Q: The target is a BFN domain-containing protein from the Asgard group.

Target sequence: MENSSSSDNTKLFKVISVDVLSASPDIFTDEGGKNMSEYMDIPLLNFELENGENFLMANIPVSIALNISRIIGGIEGNDSRLTLAELIPEICVVEKIIIDSIIPYSNAYQATVEIRLEGFSDVQHYQMIPSHATLLALLANADIFVSDNIIRTTDNLEDMG

Starting minibinder: MIKKLTRKDFKELLKKVNPEAGVKFDNPEPDPSELGMTPEELEELFKDMRKFTKEFFEEQEKKKKQ

Predicted structure:
């Protein structure tokens, strides 16, 4: 409960656009030092926020990135069998997702998914990997938010080296 | 519609990223085999990405103070 934020009142920024991007690993290195050009491109998610800023995520599972890209592009699948992500919206109302926390002692982030079972009024909260929550939200046509406290996190355990 | 970024494209993207946020990470347990990498290679990649973005933001801050 308590920490520096005090805030159940943390401001949320609505995501108005999700883009799937890819980058060669060699973009990030000085010329000639490493042979990174032989590796596959890595996927990234970019979230355009309502305030005009971008929120950029790396280390996206390839299969999730491909599925998000397909959905954004309006491409229908050819397989009538449901994945779990496709099944959930058939049996629950997905109210929204919020990228709002960090896993302790890591640089990895979590999303809260708000779900209500059909026929019930109570909203349940679950933690999900943000890319997985994003896929679920897109399939369910639910809104996606990023919390201000995540945007303003200035400490990064890896940056101390 | 996956857009492949050039270095220039990535820098343009970063201009709209809040410097306090930087690049965030999605998966706490990455599977580097999807990318044809070892765990050590993937860790090094993300270390390089973080360094690149930090240096970019520092460079942008210097330009604002000129």
């Amino acid at each position: 409960m308590e920490n520096s934020s005090s805030s159940d009142n943390t401001k949320l920024f609505k995501v108005i656009s999700v883009d799937v991007l890819s980058a060669s690993p060699d973009i990030f290195t000085d010329e000639g030092g490493k042979n990174m050009s032989e590796y596959m491109d890595i996927p990234l998610l970019n979230f355009e926020l309502e305030n005009g800023e971008n929120f950029l995520m790396a280390n996206i599972p390839v299969s999730i990135a491909l599925n998000i890209s397909r959905i954004i592009g309006g491409i229908e699948g050819n397989d009538s069998r449901l994945t779990l992500a496709e099944l959930i919206p058939e049996i629950c109302v997905v109210e929204k997702i919020i990228i709002d926390s960090i896993i302790p002692y890591s640089n990895a982030y979590q999303a809260t998914v708000e779900i209500r079972l059909e026929g019930f009024s109570d909203v349940q909260h679950y933690q999900m990997i943000p890319s997985h929550a994003t896929l679920l939200a897109l399939l369910a046509n639910a809104d996606i938010f990023v919390s201000d406290n995540i945007i303003r996190t200035t400490d990064n355990l890896e940056d101390m080296g | 519609m996956i857009k492949k970024l050039t270095r220039k494209d990535f820098k343009e993207l970063l201009k709209k990223v809040n410097p306090e946020a930087g690049v965030k990470f999605d998966n706490p347990e990455p599977d580097p085999s999807e990318l044809g990498m070892t765990p050590e290679e993937l860790e090094e990649l993300f270390k390089d990405m973080r360094k690149f973005t930090k240096e970019f933001f520092e460079e942008q801050e210097k330009k604002k103070k000129q």

A: Every structure and binding outcome here comes from prediction, and none from measurement.

Q: The first round is Lys24Ala/Pro30Phe/Met49Leu. In the binder, Lys24 pairs its backbone with target Leu56 and Ala58, Pro30 touches target Asn59, and Met49 meets target Phe28 and Ala58. What happens?

A: The design ranks far lower, so the start remains the current lead. No reliable bound arrangement emerges, leaving no contacts to explain why.

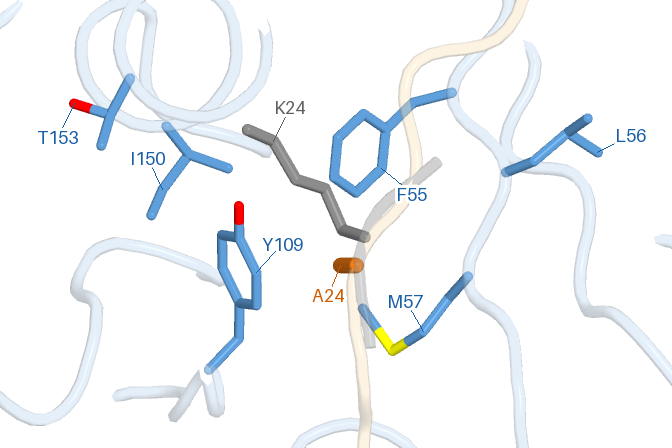
Lys24Ala is shown near target Phe55, Met57 and Tyr109, with the old side chain gray, the new orange and the target blue. These views use one predicted model apiece and draw its polar contacts as dashes; the text follows the consensus of the predictions, so the two can differ.

Q: What about Ile2Thr/Glu44Trp/Leu45Met? Ile2 lies against target Val20, Leu21 and Ser69. In the binder's second helix, Glu44 forms a salt bridge with target Lys34, and Leu45 touches target Pro25, Phe28 and Ile42.

A: Predicted binding is greatly reduced. Thr2 trades its packing for a hydrogen bond to target Ser69, Trp44 loses the salt bridge, and Met45 exchanges target Phe28 for Met36. Any of these losses could contribute.

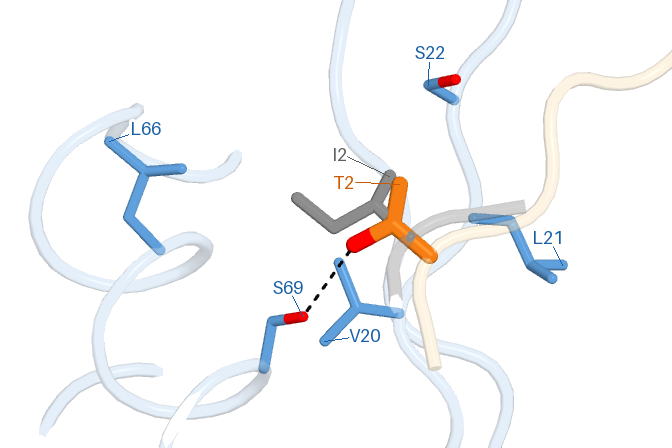
Ile2Thr is shown with target Val20, Leu21 and Ser69.

Q: And Asn18Pro/Lys24Ala? Loop residue Asn18 touches target Ile151, while Lys24 rests on target Phe55 and Met57 and hydrogen-bonds to Tyr109.

A: This pair ranks higher and becomes the current lead. Pro18 meets target Glu53, and Ala24 keeps the packing and backbone pairing, so lysine's hydrogen bond looks dispensable. Proline may also steady the loop.

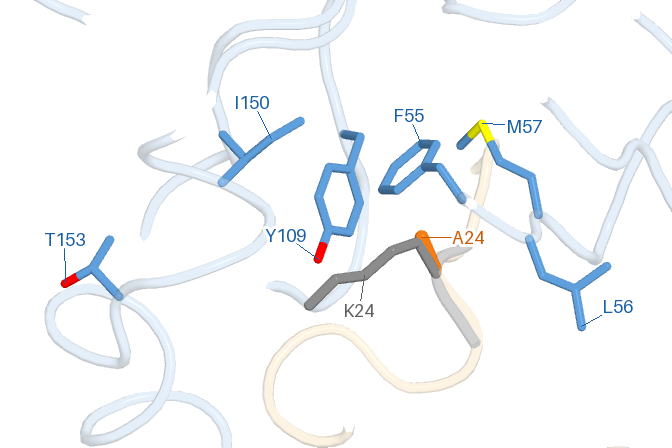
Lys24Ala appears beside target Phe55, Met57 and Tyr109.

Q: How does Glu20Val/Ala24Ser/Met49Phe fare? Glu20 touches target Arg152, Ala24 sits in the paired strand, and Met49 meets target Phe28 and Ala58.

A: The calculation strongly disfavors it. Ser24 keeps the pairing, but the binder shifts, putting Val20 on target Asn54 and Leu56, and Phe49 on target Val20, Ser22 and Ala65. The ring may not fit where methionine does.

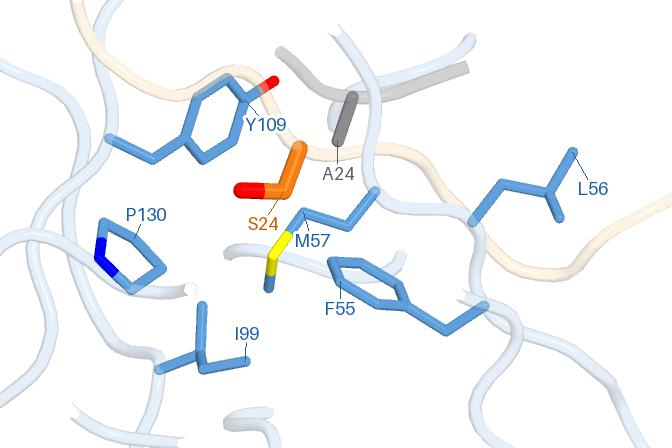
Ala24Ser is drawn with target Phe55, Met57 and Tyr109.

Q: Next is Asp31Phe/Leu45Val/Phe46Tyr. Loop residue Asp31 grazes target Asn59, Phe46 rests against it, and Leu45 covers target Pro25, Phe28 and Ile42.

A: Predicted binding is improved, making this the current lead. Phe31 lies on target Asn59 and Pro61, Val45 keeps leucine's partners, and Tyr46 reaches target Ile42 and hydrogen-bonds to Asn59. The added ring and hydroxyl may both help.

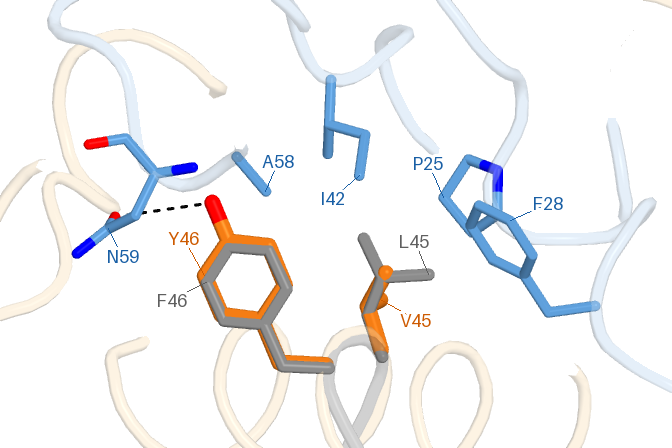
Leu45Val/Phe46Tyr is shown with target Pro25, Phe28, Ile42 and Asn59.

Q: What of Ile2Phe/Asn27Asp? Ile2 lies along target Val20 to Ser22, and loop residue Asn27 bonds to target Asn59 and touches Ile129.

A: It ranks about level and is not kept. Phe2 adds target Pro43, Ala65 and Leu66, while Asp27 trades target Ile129 for Pro61. The contacts don't explain why broader packing brings no gain.

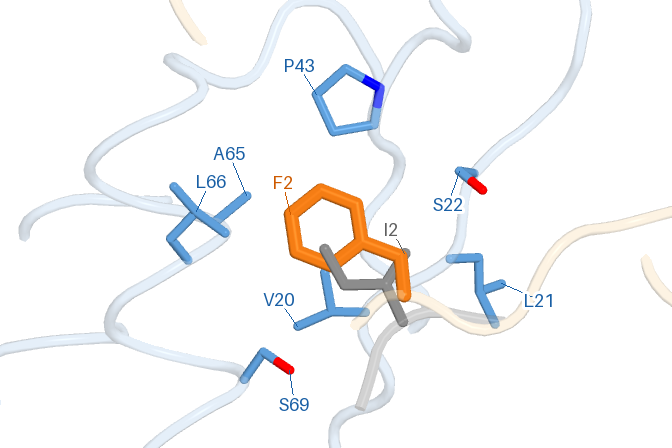
Ile2Phe appears among target Val20, Pro43, Ala65 and Leu66.

Q: How about Phe10Tyr/Val23Tyr/Met37Arg? Phe10, in the first helix, meets target Ile27, Phe28 and Leu56. Strand residue Val23 covers target Leu56 and Ala58, and Met37 touches target Tyr39.

A: This ranks much lower. Tyr10 keeps its partners and Arg37 adds a bond to target Met40's backbone, but Tyr23 only brushes the target. Its ring may be too bulky for valine's place.

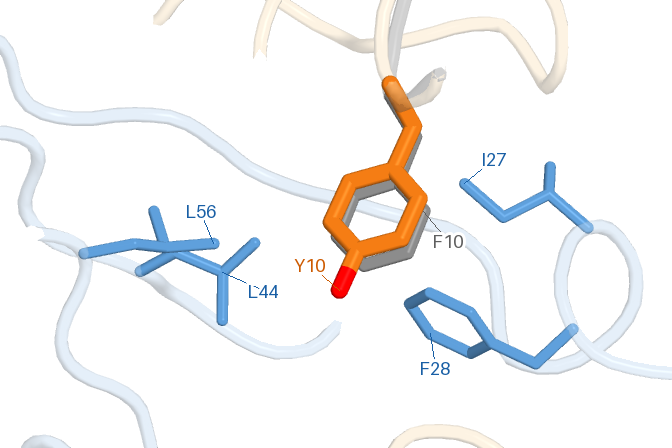
Phe10Tyr is drawn with target Ile27, Phe28 and Leu56.

Q: And Ile2Phe/Pro18Asn/Ala24Gln? Ile2 sits as before, Pro18 touches target Glu53 and Ile151, and Ala24 meets target Phe55, Met57 and Tyr109.

A: These replacements are predicted to be very harmful. Phe2 spreads out again, Asn18 bonds to target Ile151's backbone, and Gln24 bonds to target Tyr109 but leaves Met57. Since Phe2 makes the same contacts in the earlier neutral round, suspicion falls on the other two.

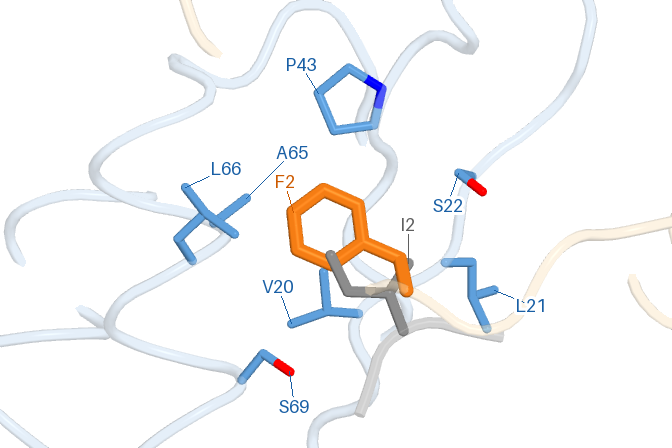
Ile2Phe is shown beside target Leu21, Ala65 and Leu66.

Q: What does Ile2Phe/Asn27Arg/Pro32Ala do? Ile2 still lines target Val20 to Ser22, Asn27 meets target Asn59 and Ile129, and loop residue Pro32 has no lasting contact.

A: The calculation favors it, and it becomes the current lead. Phe2 reaches target Ala65 and Leu66, and Ala32 stays clear. Unlike aspartate, Arg27 keeps target Ile129 and hydrogen-bonds to His132, so its reach may matter, though its effect is not isolated.

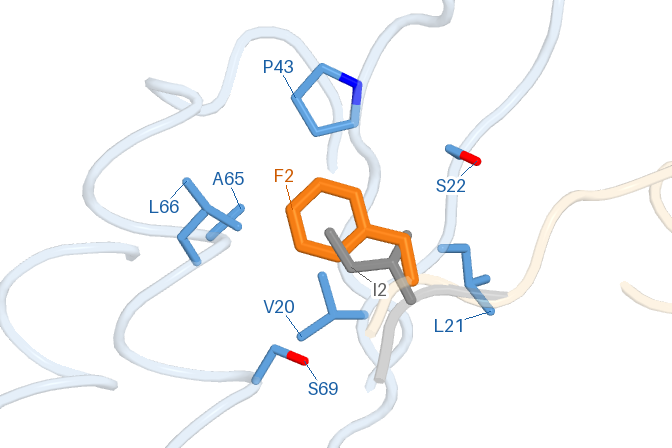
Ile2Phe appears with target Val20, Ala65, Leu66 and Ser69.

Q: Next is Met37Val/Leu42Glu. Loop residue Met37 rests on target Tyr39, and the binder's Leu42 grazes target Ile42 and Asn59.

A: Predicted binding is reduced. Val37 keeps target Tyr39, while Glu42 only skims target Asn59. A charge may be unwelcome beside this nonpolar patch.

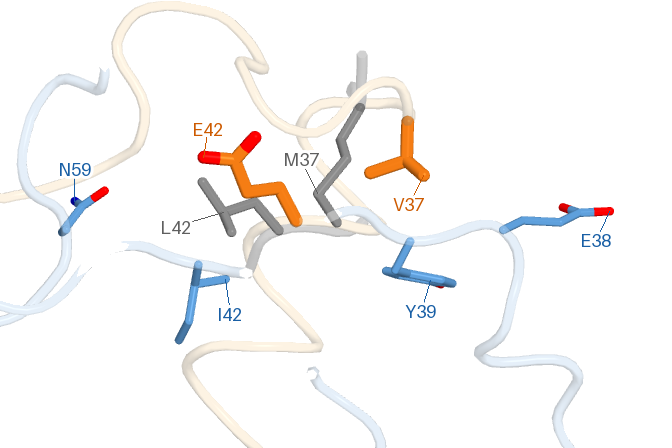
Met37Val/Leu42Glu is drawn with target Tyr39, Ile42 and Asn59.

Q: What about Pro18Lys/Ala24Asp/Phe52Ile? Pro18 meets target Glu53 and Ile151, Ala24 touches target Phe55, Met57 and Tyr109, and helix residue Phe52 lies on target Phe28.

A: It ranks lower. Lys18 and Ile52 keep their partners, but Asp24, like glutamine, bonds to target Tyr109 and loses Met57. A polar group may suit this spot less than alanine's methyl.

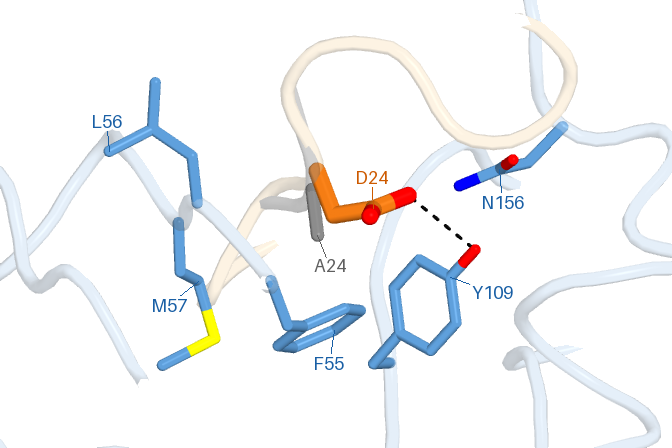
Ala24Asp is shown with target Phe55, Met57 and Tyr109.

Q: And Pro18Glu/Glu20Leu? In this loop, Pro18 touches target Glu53 and Ile151, and Glu20 touches target Arg152.

A: The pair is predicted to be harmless but is not kept. Both new side chains touch target Arg152. Glu18 also nears target Glu53, so attraction and repulsion may cancel.

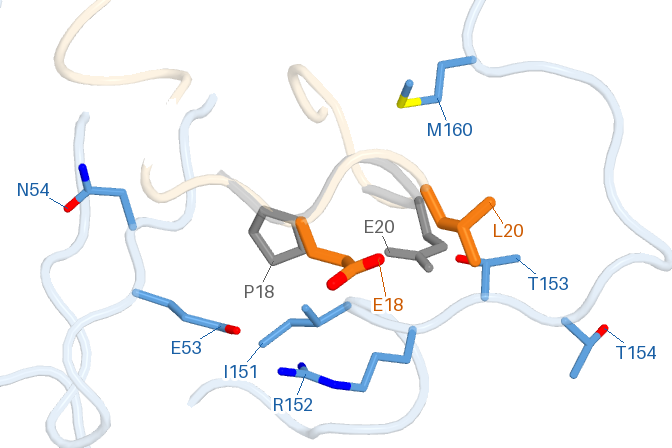
Pro18Glu/Glu20Leu appears near target Glu53, Ile151 and Arg152.

Q: How does Met1Glu/Lys16Ile fare? Met1 bonds to target Ser69, and helix residue Lys16 bonds to target Asn54 and touches Glu53.

A: Predicted binding is essentially unchanged, so the current lead stays. Ile16 loses target Glu53, but both hydrogen bonds survive, probably because they use the binder's backbone.

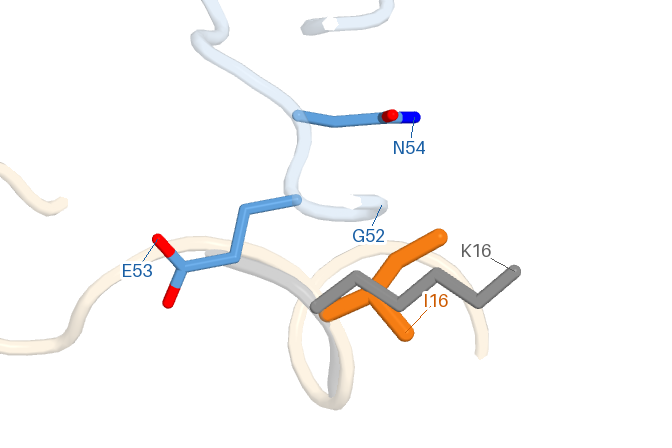
Lys16Ile is drawn beside target Glu53 and Asn54.

Q: What of Arg7Val/Glu20Arg? Arg7, in the first helix, bonds to the backbone of target Asp26, Ile27 and Thr29, and Glu20 rests on target Arg152.

A: It ranks about the same and is set aside. Val7 loses those bonds but still touches target Ile27, and Arg20 lies along target Ile151 to Thr153. The bonds may be dispensable, or the new packing may compensate.

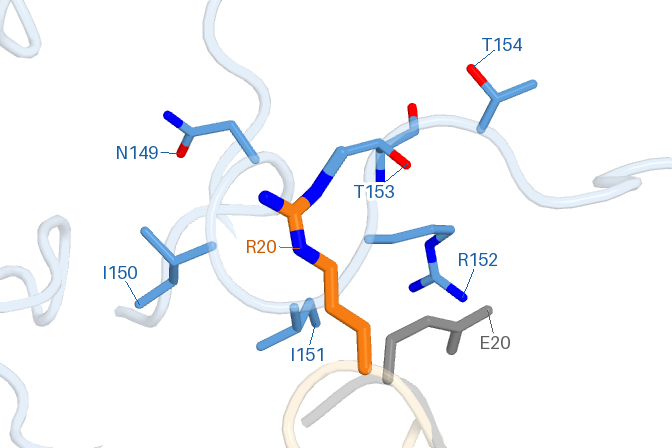
Glu20Arg is shown with target Ile151, Arg152 and Thr153.

Q: Next is Val45Ala/Tyr46Asp. Val45 covers target Pro25 and Phe28, and Tyr46 meets target Ile42 and Asn59.

A: This is heavily disfavored by the calculation. Ala45 hardly reaches the target, and Asp46 keeps only a hydrogen bond to target Asn59. This helix face appears to need nonpolar bulk.

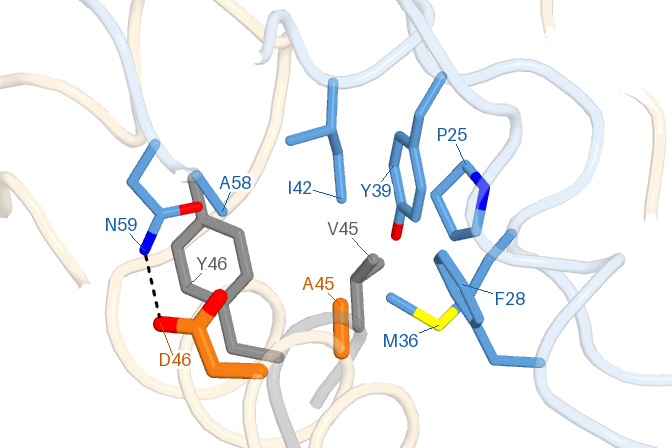
Val45Ala/Tyr46Asp appears with target Pro25, Phe28, Ile42 and Asn59.

Q: And Arg7Pro/Val23Ala/Glu41Asp? Arg7 bonds to the backbone around target Ile27, Val23 rests on target Leu56, and helix residue Glu41 touches target Tyr39.

A: Predicted binding is sharply reduced. Pro7 keeps only its packing, Ala23 scarcely meets target Leu56, and Asp41 bonds to target Tyr39. Valine at position 7 loses the same bonds in a neutral round, so lost strand packing or helix strain from proline seems the likelier cause.

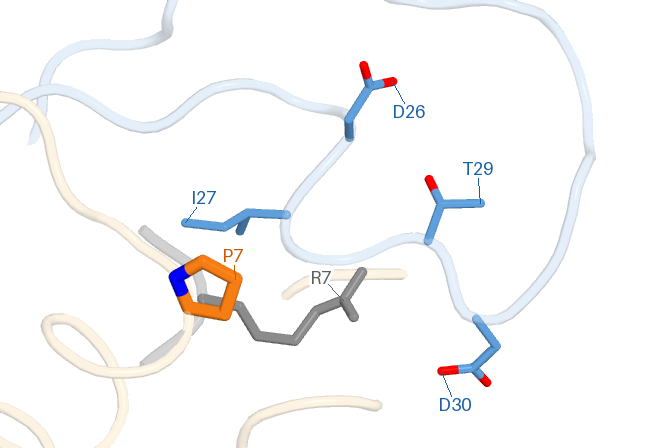
Arg7Pro is drawn with target Asp26, Ile27 and Thr29.

Q: What does Ala21Phe/Glu34Asn do? Both sit in loops, Ala21 against target Ile151 and Glu34 bonded to target Val62 and Ser63.

A: The calculation has no clear preference, and the current lead stands. Phe21 adds target Phe55 and Ile150, while Asn34 merely touches target Val62. Extra packing may offset the lost bonds.

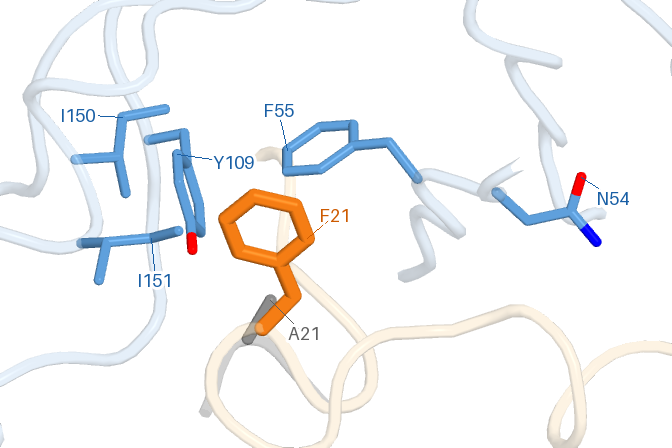
Ala21Phe is shown near target Phe55, Ile150 and Ile151.

Q: How about Leu5Ile/Lys16Asn/Tyr46Arg? Leu5 pairs its backbone with target Ser22, Lys16 does so with target Asn54, and Tyr46 meets target Ile42 and Asn59.

A: These are predicted to be harmless but are not carried forward. Both pairings persist, Ile5 adds target Ala23, and Arg46 lies on target Asn59 without hydrogen bonds. Its long chain may supply packing that aspartate cannot.

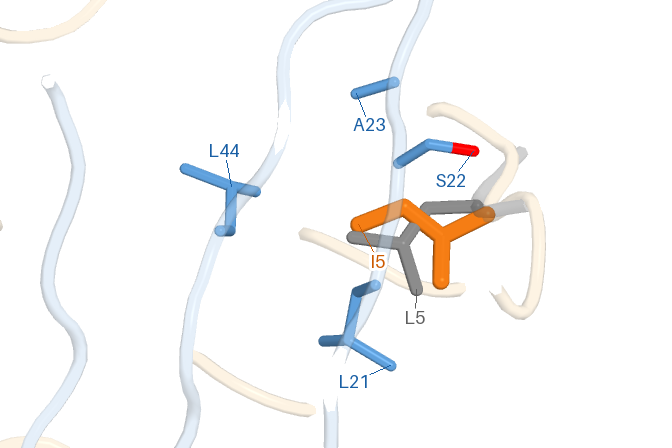
Leu5Ile appears beside target Leu21, Ser22 and Ala23.

Q: And Phe10Leu/Phe31Tyr/Tyr46Trp? Phe10 touches target Ile27 and Phe28, Phe31 covers target Pro61, and Tyr46 bonds to target Asn59.

A: The design ranks lower. Leu10 keeps its partners, Tyr31 lies on target Asn59 and Pro61, and Trp46 adds target Ala58 but loses the hydrogen bonds. Arginine loses them too in a neutral round, so tryptophan's bulk or the other replacements may be responsible.

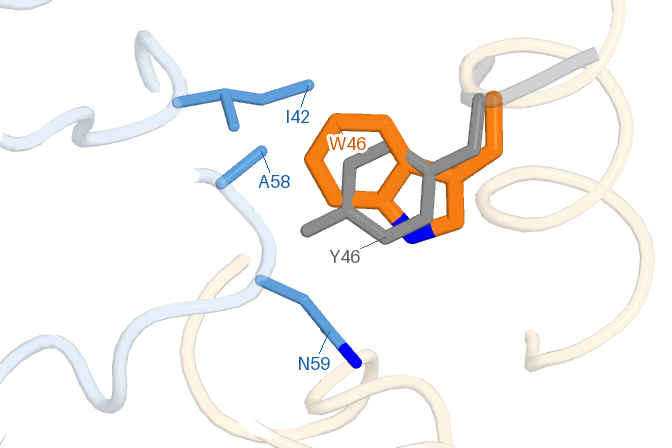
Tyr46Trp is drawn with target Ile42, Ala58 and Asn59.

Q: Which design is best overall?

A: The one carrying Ile2Phe/Asn18Pro/Lys24Ala/Asn27Arg/Asp31Phe/Pro32Ala/Leu45Val/Phe46Tyr. It ranks far above the start, with a confidently predicted interface.

Final minibinder: MFKKLTRKDFKELLKKVPPEAGVAFDRPEPFASELGMTPEELEEVYKDMRKFTKEFFEEQEKKKKQ

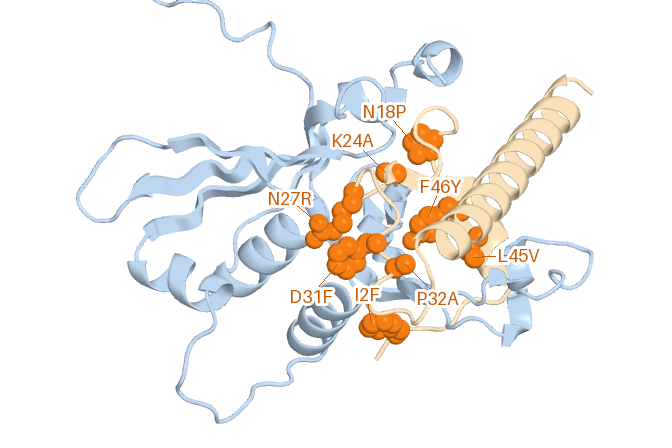
The final complex is shown with the target pale blue, the binder pale orange and the side chains that differ from the start as orange spheres.

Q: What does this target want from a binder?

A: The predictions favor a binder strand paired with target Leu56 and Ala58, carrying valine at 23 and alanine at 24. They also favor nonpolar cover for target Pro25, Ile27 and Phe28, here from binder Phe10, Val45, Met49 and Phe52. Around target Asn59 and Pro61, the favored set is binder Arg27, Phe31 and Tyr46, while Phe2 reaches target Ala65 and Leu66. These arrive with other replacements, so individual credit is uncertain.

Binder positions 1, 16 and 20 look tolerant. The predictions argue against polar residues at 24, much larger or smaller ones at 23, shrinking 45 and 46 together, and probably a negative charge at 42 or a ring at 49.